# Mutating a minibinder against a Woesearchaeota protein

The target is the dinitrogenase iron-molybdenum cofactor biosynthesis domain-containing protein from a Candidatus Woesearchaeota archaeon.

Target sequence: MKIAIAAQGTDKTSKVSERGGRAPYYLIFEDGELIEAFKNPFATGGGGAGFAVPKALAQKGVEKVIGKQFGGNMLRAMEETGIVMAETTEQTVEEALKD

Starting binder sequence: LSAPLREAIRDFQVFLELKELMRVDHERKIAEIDRQIAEGGSGLTREQLLAKKARAQADYREHQAEARQVHRRFMIKLHILAAQQ

A model of the two together, with the target as the first chain:
């Protein structure tokens, strides 16, 4: 199972991003191991960024995205991709992985 | 090329790949909605399908507007970095 965690940096010690649809990175884990740090070219964009990231993650085989908050555009894109969105209260990527 | 310029070029390539992914995904989505209108079998009424199509078109226009802004920022960044070579 591949999961992605919305992150402020490129490793497990990074903070989970406050904005799940506009994170600078998505850290992709397979069976608990980091396999890719995907840099989001839309991180600084306006209101529509929620559409491209879910499609890209789905193409990579991601089944679940963990973040702190997800906007309405991200939720709509969820419906289209079938990716499960999960909210976490944990502060770091490694802590969120345990959930 | 310098490391910063190489990185910016790679980032721009990823952006272009995502833009193309969204274009292809949009065309496929619209074609599927049109097929469902013509052939039925979706479980949705014609009115619901037309609304779904209009929403997909509006979402894609929003993506395109954002992609234009991101594209402009990359062109500025690449220009600046290239001038520093």
């Amino acid at each position: 199972m591949k999961i992605a965690i919305a992150a402020q940096g490129t490793d497990k010690t990074s903070k989970v991003s406050e904005r799940g649809g506009r994170a600078p990175y998505y850290l992709i884990f397979e069976d608990g191991e980091l396999i890719e740090a995907f840099k989001n070219p839309f991180a600084t964009g306006g209101g529509g960024a929620g559409f491209a990231v879910p499609k890209a993650l789905a193409q990579k085989g991601v089944e679940k995205v963990i973040g702190k908050q997800f906007g309405g555009n991200m939720l709509r894109a969820m419906e289209e991709t079938g990716i499960v969105m999960a909210e976490t209260t944990e502060q770091t990527v490694e802590e969120a992985l345990k959930d | 090329l310098s490391a910063p310029l190489r990185e910016a070029i790679r980032d721009f390539q990823v952006f272009l790949e995502l833009k193309e992914l969204m274009r292809v995904d949009h065309e496929r989505k619209i074609a599927e909605i049109d097929r469902q209108i013509a052939e039925g079998g979706s479980g949705l009424t014609r009115e619901q399908l037309l609304a779904k199509k209009a929403r997909a078109q509006a979402d894609y226009r929003e993506h395109q507007a954002e992609a234009r802004q991101v594209h402009r920022r990359f062109m500025i960044k690449l220009h600046i970095l290239a001038a520093q070579q």

All structures and outcomes here are computed predictions, not measurements, and real binding may differ.

## Candidate 1

How does the starting binder respond to Val14→Thr and Leu18→Ile in its first helix, with His63→Tyr and Glu66→Thr in its second?

Predicted binding is stronger, and this becomes the running best. Thr14 and Ile18 keep their predecessors' contacts. His63 met only the target's Phe42, whereas the larger tyrosine also reaches Phe51 and Ala52, plausibly filling out a hydrophobic patch. Thr66 gives up a salt bridge to the target's Arg22 and several loop contacts, but still hydrogen-bonds to the Gly48 backbone. The gain cannot be assigned to any single mutation.

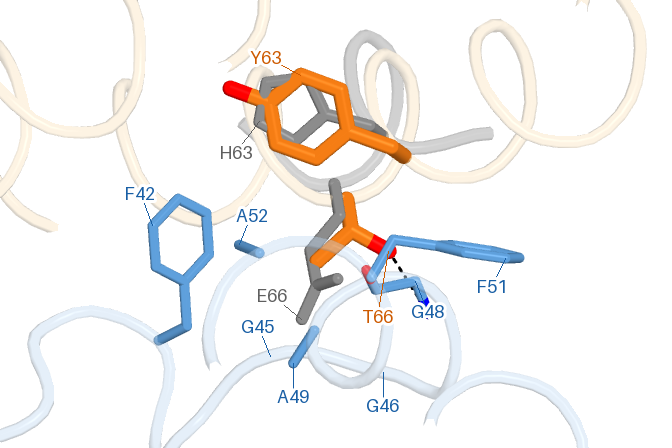
Glu66→Thr and His63→Tyr near the target's Phe42, Gly48, Phe51 and Ala52, with old side chains gray, new ones orange and target residues blue. Throughout, dashed lines are the polar contacts of just the one model drawn; only those that persist from model to model count as bonds in the text.

## Candidate 2

What follows from Met22→Glu in the first helix, plus Asp59→Ala, Glu62→Tyr and Thr66→Asn in the second?

This is a far poorer predicted binder, with no reliable placement on the target. Met22 lay against the target's Phe51 and Ala52, an unwelcoming spot for a charge, and alanine cannot replace Asp59's salt bridge to Arg76. Either could matter, as could disturbing Glu62's hydrogen bond to the target's Asn73 or Thr66's to Gly48.

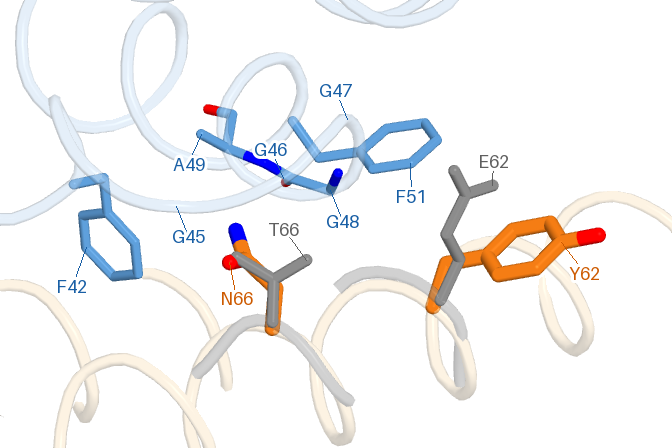
Thr66→Asn and Glu62→Tyr, laid onto the earlier design's pose, near the target's Gly48, Ala49 and Phe51.

## Candidate 3

How does the first helix take Asp11→Lys, Ile18→Val and Leu21→Glu?

Predicted binding is much weaker, and no dependable complex emerges, so the reasons are inferred from the old contacts. Lysine would repel the target's Lys39, which Asp11 attracted. Valine offers less bulk to the target's Phe38, Pro41, Phe42 and Ala56, while glutamate replaces the hydrophobic surface that Leu21 laid along Lys55 and Gln59.

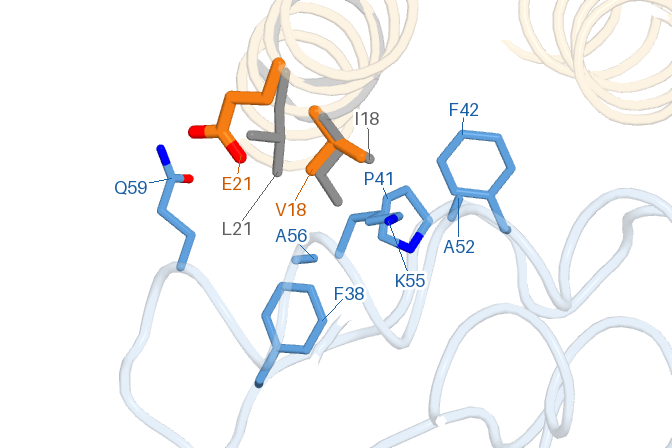
Ile18→Val and Leu21→Glu, laid onto the earlier design's pose, near the target's Phe38, Phe42, Lys55 and Gln59.

## Candidate 4

What do Asp11→Glu and Asp25→Ala, both in the first helix, do?

The pair is predicted to diminish binding. Glu11 preserves the salt bridge to the target's Lys39, although the binder's Glu7 loses its own. Ala25 still touches the target's Lys55 but cannot pair with its charge. Those lost attractions may outweigh the benefit of removing an acid from beside the target's Glu80.

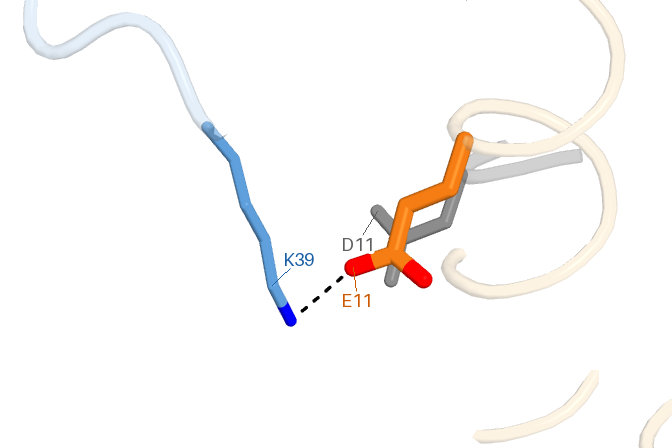
Asp11→Glu beside the target's Lys39.

## Candidate 5

What happens with Glu7→Arg, Asp11→Ser and Lys29→Arg in the first helix and Phe74→Trp in the second?

The result is a poorer predicted binder. Both salt bridges to the target's Lys39 disappear, which may be the main cost. Arg29 keeps the bridge to the target's Glu80 and adds packing, and Trp74 adds a hydrogen bond to the backbone of Pro41, but these evidently do not compensate.

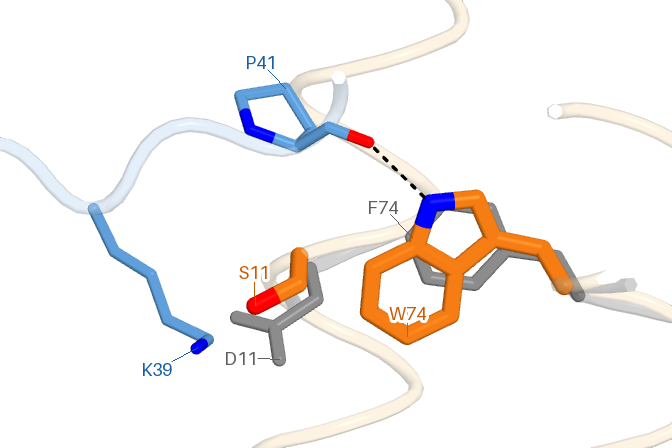
Asp11→Ser and Phe74→Trp near the target's Lys39 and Pro41.

## Candidate 6

Where do Asp11→Glu and Asp25→Thr, combined with second-helix Ala67→Asn and Arg73→Asp, leave the design?

Predicted binding ends up far weaker. Glu11 and Thr25 rest against the target's Lys39 and Lys55, but without the aspartates' salt bridges. The short Asp73 loses arginine's hydrogen bonds to the target's Thr44, and Asn67 makes no lasting contact where alanine grazed Phe42. Polar anchors thus vanish from both helices, a likely reason for the drop.

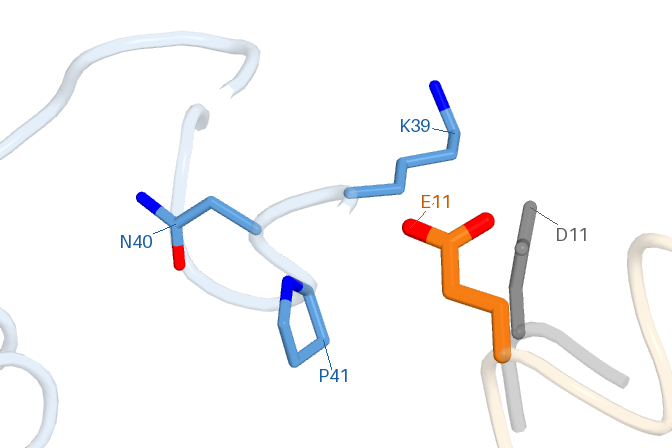
Asp11→Glu near the target's Lys39, Asn40 and Pro41.

## Candidate 7

What is the effect of Asp25→Ser and Lys29→Arg together with second-helix Tyr63→Ile?

They are predicted to diminish binding sharply. Ser25 reduces the salt bridge with the target's Lys55 to a hydrogen bond, while Arg29 maintains the pairing with Glu80. Ile63 touches only the target's Phe51, losing Phe42 and Ala52. This suggests that position 63 needs the reach of tyrosine's ring as well as hydrophobicity.

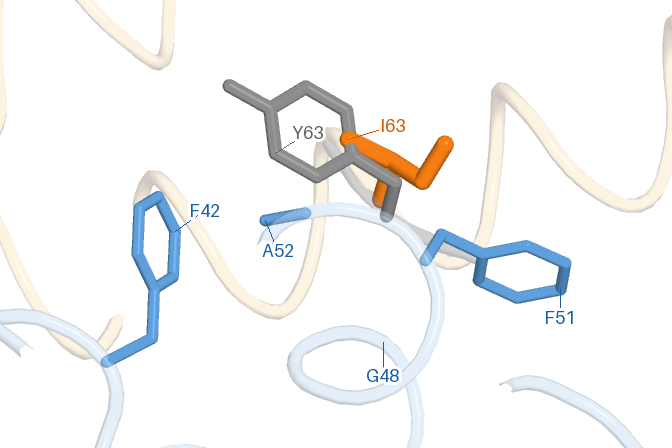
Tyr63→Ile among the target's Phe42, Gly48, Phe51 and Ala52.

## Candidate 8

How do Ala67→Leu and Arg73→Tyr fare in the second helix?

They make a poorer predicted binder. Leu67 sits more fully on the target's Phe42 than alanine did, but Tyr73 merely leans on Thr44, where arginine hydrogen-bonded to both side chain and backbone. This polar loop residue may be better served by hydrogen bonds than by added packing.

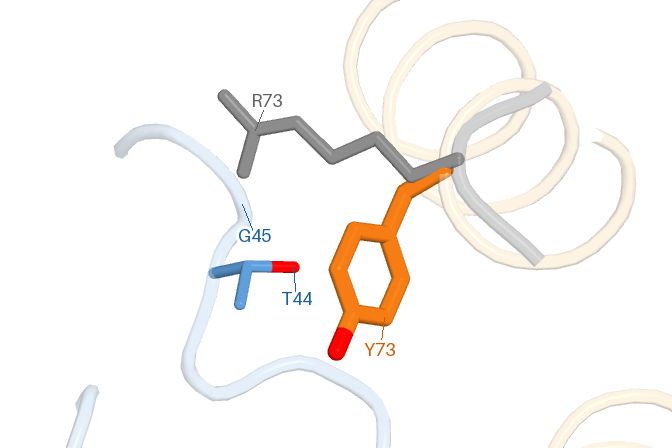
Arg73→Tyr beside the target's Thr44 and Gly45.

## Candidate 9

What comes of Ile18→Phe in the first helix, with Val70→Ala and Phe74→Leu in the second?

Predicted binding is considerably weaker. Phe18 retains isoleucine's partners and adds the target's Ala52, and Ala70 settles against Phe42, which valine only brushed. However, Leu74 loses the target's Pro41, and the binder's Tyr63 parts from Phe51. A bulky ring at 18 may displace its neighbors, while proline probably pairs better with an aromatic ring at 74.

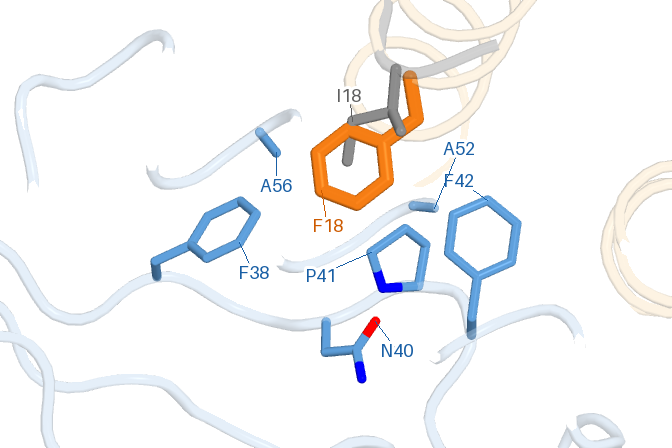
Ile18→Phe among the target's Phe38, Pro41, Phe42, Ala52 and Ala56.

## Candidate 10

How does the design respond to first-helix Leu21→Ser and Met22→Phe, plus second-helix Ala67→Ile?

It becomes a much poorer predicted binder whose position on the target is uncertain. Serine is probably too short to cover the target's Lys55 and Gln59 as leucine did. A rigid phenylalanine may not fit where flexible methionine met Phe51 and Ala52, and isoleucine adds bulk near Phe42. These explanations remain tentative.

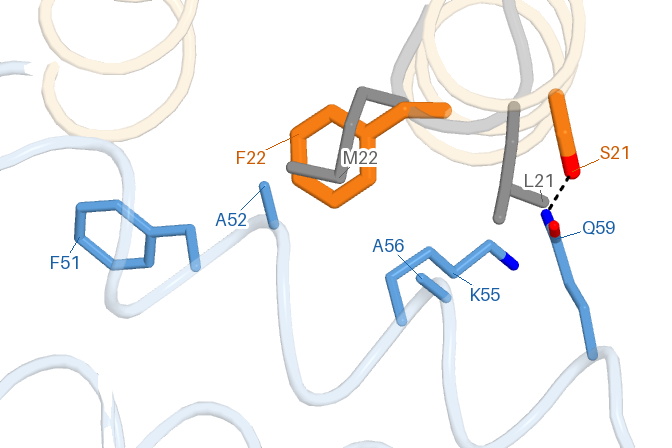
Met22→Phe and Leu21→Ser near the target's Phe51, Ala52, Lys55 and Gln59.

## Candidate 11

What do Met22→Val and Lys29→Arg change along the first helix?

They are predicted to boost binding, and both enter the running best. Val22 covers the target's Phe51, Ala52 and Lys55 as methionine did, and its compactness may help the binder's Tyr60 reach Phe51. Arg29 keeps the salt bridge to the target's Glu80, adding packing and a backbone hydrogen bond. Arg29 also appeared in candidates 5 and 7, so it does not guarantee a gain.

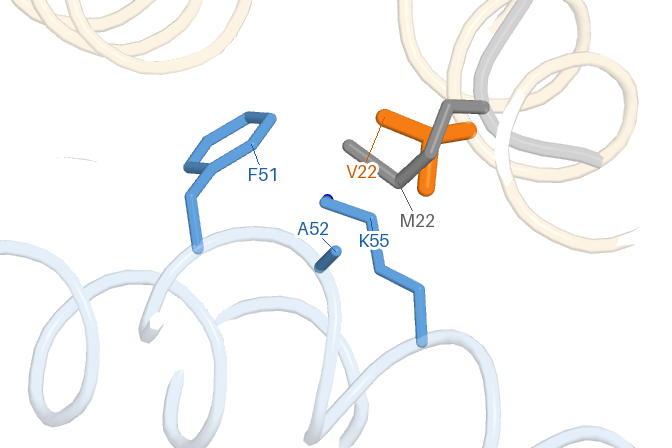
Met22→Val against the target's Phe51, Ala52 and Lys55.

## Candidate 12

What results from Phe15→Ala in the first helix and Asp59→Glu, Thr66→Gln and Val70→Leu in the second?

Predicted binding is far weaker. Ala15 keeps the target's Pro41 but loses Phe42, while Leu70 now contacts both. Glu59 still pairs with the target's Arg76 but lies near the like-charged Glu80. Gln66 touches only Gly47, abandoning threonine's close fit to the glycine-rich loop and its hydrogen bond to Gly48. That loop may suit a compact side chain better.

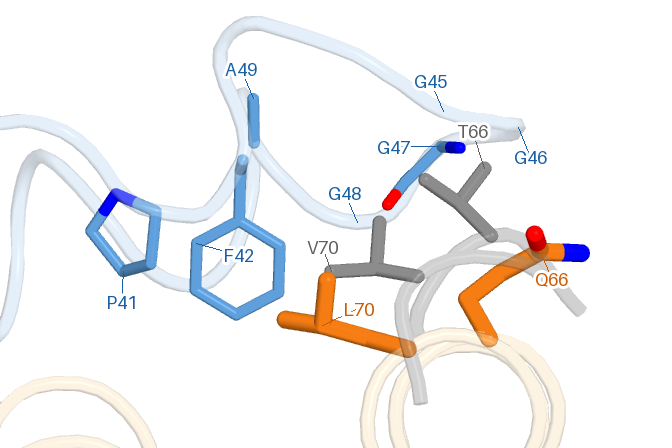
Thr66→Gln and Val70→Leu along the target's Pro41, Phe42 and Gly45 to Ala49.

## Candidate 13

What about Asp59→Glu with Gln69→Ala, both in the second helix?

This pair is predicted to diminish binding greatly. Glu59 retains the salt bridge to the target's Arg76 but packs there instead of on Phe51, and the binder's Arg55 loses contact with Arg76. Gln69 had only skimmed the target's Gly46, and alanine makes no stable contact. Aspartate's length may therefore matter, though these modest changes hardly explain so large a drop.

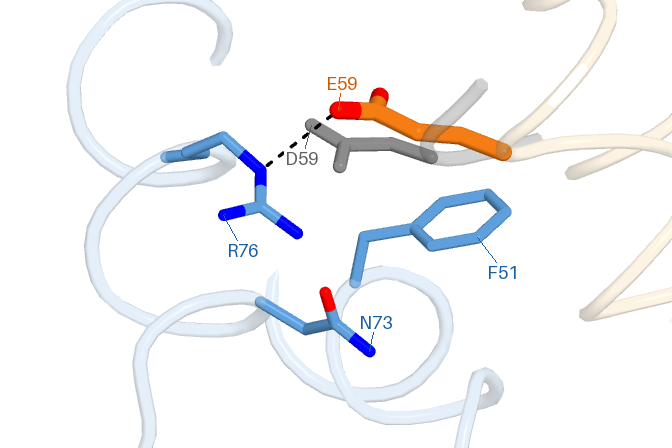
Asp59→Glu near the target's Phe51, Asn73 and Arg76.

## Candidate 14

How do Glu7→Gln and Arg29→Phe in the first helix play out with Tyr60→Lys in the second?

They yield a far poorer predicted binder. Gln7 loses the salt bridge to the target's Lys39, and Phe29 touches Glu80 without arginine's polar bonds. Lys60 gives up tyrosine's contact with the target's Phe51, which the binder's Val22 also loses. Uncovering that hydrophobic ring is a plausible cost.

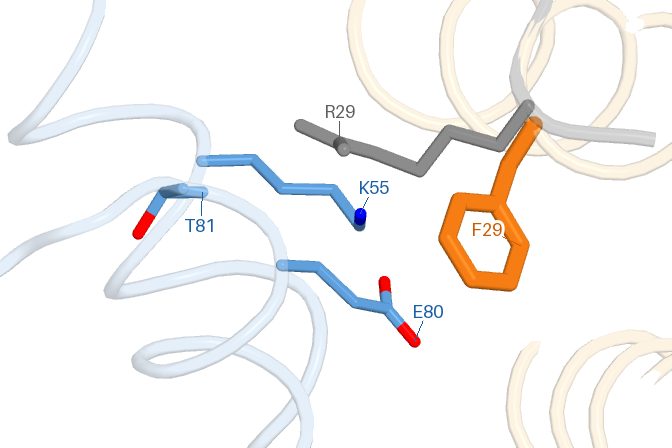
Arg29→Phe near the target's Lys55, Glu80 and Thr81.

## Candidate 15

What is the effect of first-helix Arg29→Leu with second-helix Glu62→Gln?

Predicted binding is essentially unchanged, and the running best stays. Leu29 only grazes the target's Glu80, losing the salt bridge but also the repulsion from Lys55. Gln62 adds the target's Gly47 to its Gly48 contact, and the binder's Thr66 shifts its hydrogen bond to Gly47. Either the effects cancel or neither charge is essential.

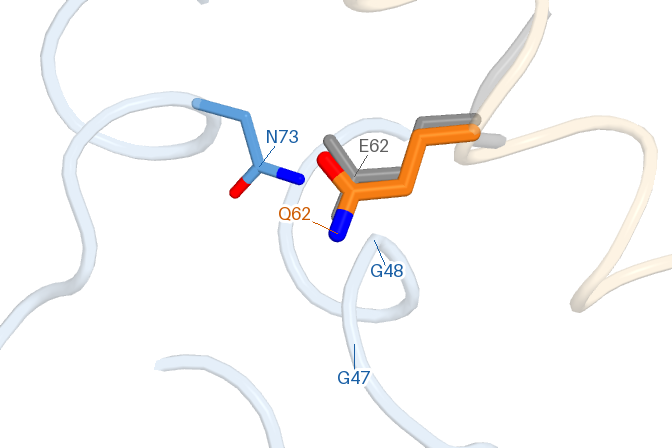
Glu62→Gln near the target's Gly47, Gly48 and Asn73.

## Candidate 16

Where do Glu7→Tyr, Phe15→Val and Arg29→Val, all in the first helix, lead?

They give a better predicted binder, the new running best. Tyr7 loses the salt bridge to the target's Lys39, and Val15 keeps Pro41 but not Phe42. Val29 rests on the target's Glu80 with no salt bridge and no repulsion from Lys55. Meanwhile, the binder's Arg28 takes over the hydrogen bond to the Glu80 backbone and its Ala67 meets Phe42, though Thr66 lets go of Gly48. Smaller side chains may let the helices settle differently, but the contacts do not clearly explain the gain.

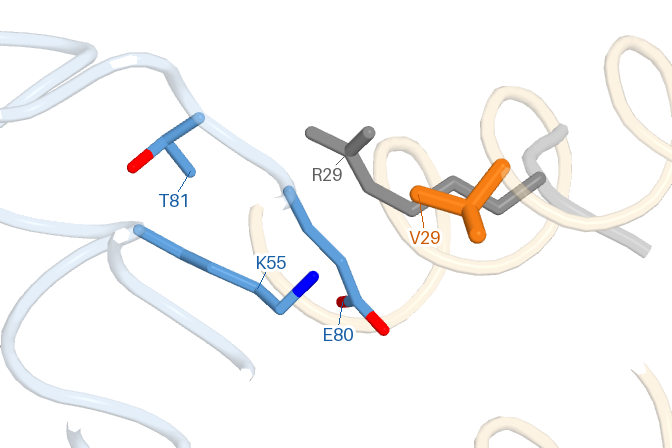
Arg29→Val near the target's Lys55, Glu80 and Thr81.

## Candidate 17

What happens with Val22→Gly in the first helix and Glu62→Ile, Tyr63→Gln and Ala67→His in the second?

Predicted binding is much weaker, with no trustworthy bound arrangement. Gly22 and Gln63 would strip hydrophobic cover from the target's Phe51 and Ala52, and glycine tends to destabilize helices. Ile62 brings a branched side chain to the target's Gly47 and Gly48, and His67 may crowd Phe42. Their separate contributions are unknown.

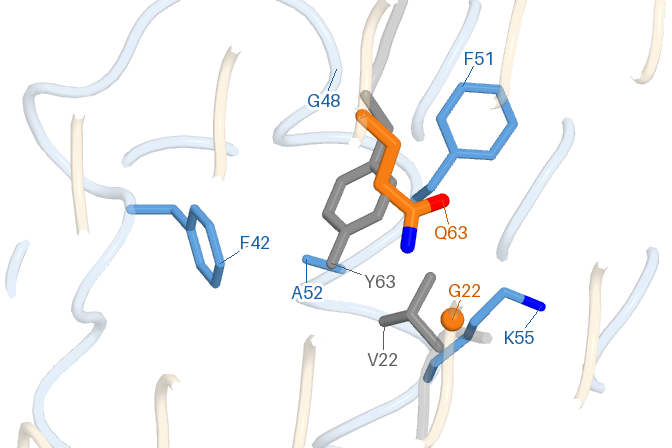
Tyr63→Gln and Val22→Gly near the target's Phe42, Phe51, Ala52 and Lys55.

## Candidate 18

How do first-helix Ile18→Leu, Leu21→Phe and Val29→Thr combine with second-helix Ala56→Leu?

Together they are predicted to diminish binding substantially. Leu18 loses the target's Phe38 and Phe21 loses its Ala56, suggesting that shape matters along this hydrophobic stretch. Thr29 still touches the target's Glu80, and Leu56 now packs there, but the binder's Arg28 loses its hydrogen bond to that residue. A new salt bridge from the binder's Lys52 to Glu80 is apparently not enough.

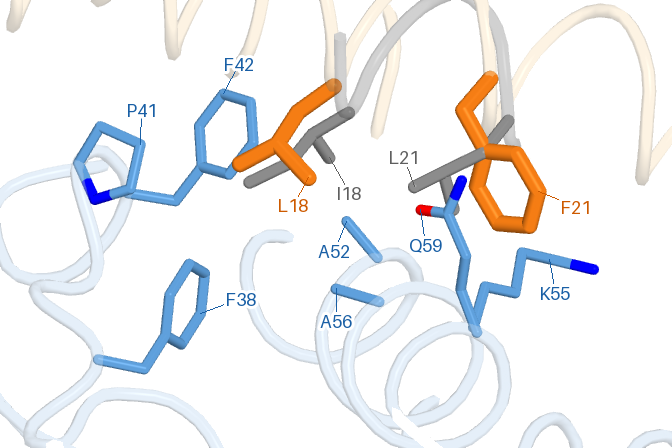
Ile18→Leu and Leu21→Phe near the target's Phe38, Phe42, Lys55, Ala56 and Gln59.

## What this target wants

The best design is candidate 16, a far better predicted binder than the start, with a confidently modelled interface. It carries Glu7→Tyr, Val14→Thr, Phe15→Val, Leu18→Ile, Met22→Val, Lys29→Val, His63→Tyr and Glu66→Thr.

Final binder sequence: LSAPLRYAIRDFQTVLEIKELVRVDHERVIAEIDRQIAEGGSGLTREQLLAKKARAQADYREYQATARQVHRRFMIKLHILAAQQ

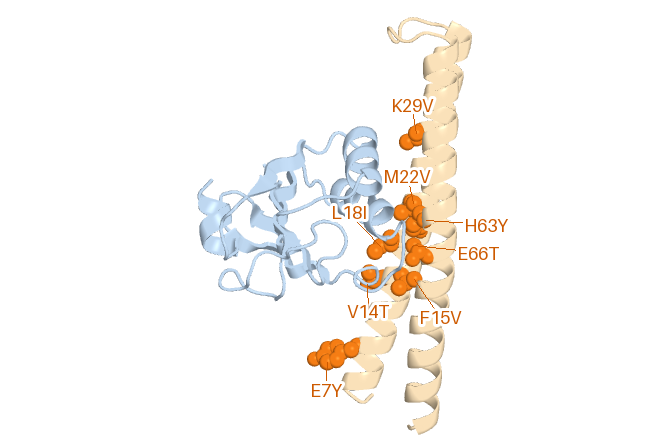
The final complex, with the target pale blue, the binder pale orange and side chains that differ from the start as orange spheres.

Mutations always came in groups, so preferences at single positions are inferences. The predictions favor well-fitted hydrophobic cover for the target's Pro41, Phe42, Phe51 and Ala52. The binder supplies this with branched Ile18 and Val22, aromatic Tyr60, Tyr63 and Phe74, and small Val15, Ala67 and Val70. Its Leu21 lies along the target's Lys55, Ala56 and Gln59, and compact Thr66 suits the glycine-rich loop.

Around that core, the predictions favor aspartates at binder positions 11, 25 and 59, paired with the target's Lys39, Lys55 and Arg76, and arginine at 73 to hydrogen-bond with Thr44. The salt bridges from binder positions 7 and 29 appear dispensable.

They disfavor charge, glycine or a bulky ring at binder position 22, polar replacements at 21, removing the rings at 60 or 63, and reversing the charge at 11. Even conservative swaps at 18 and 59 appear only in poorer predicted binders, so length and shape seem to count as much as chemical class.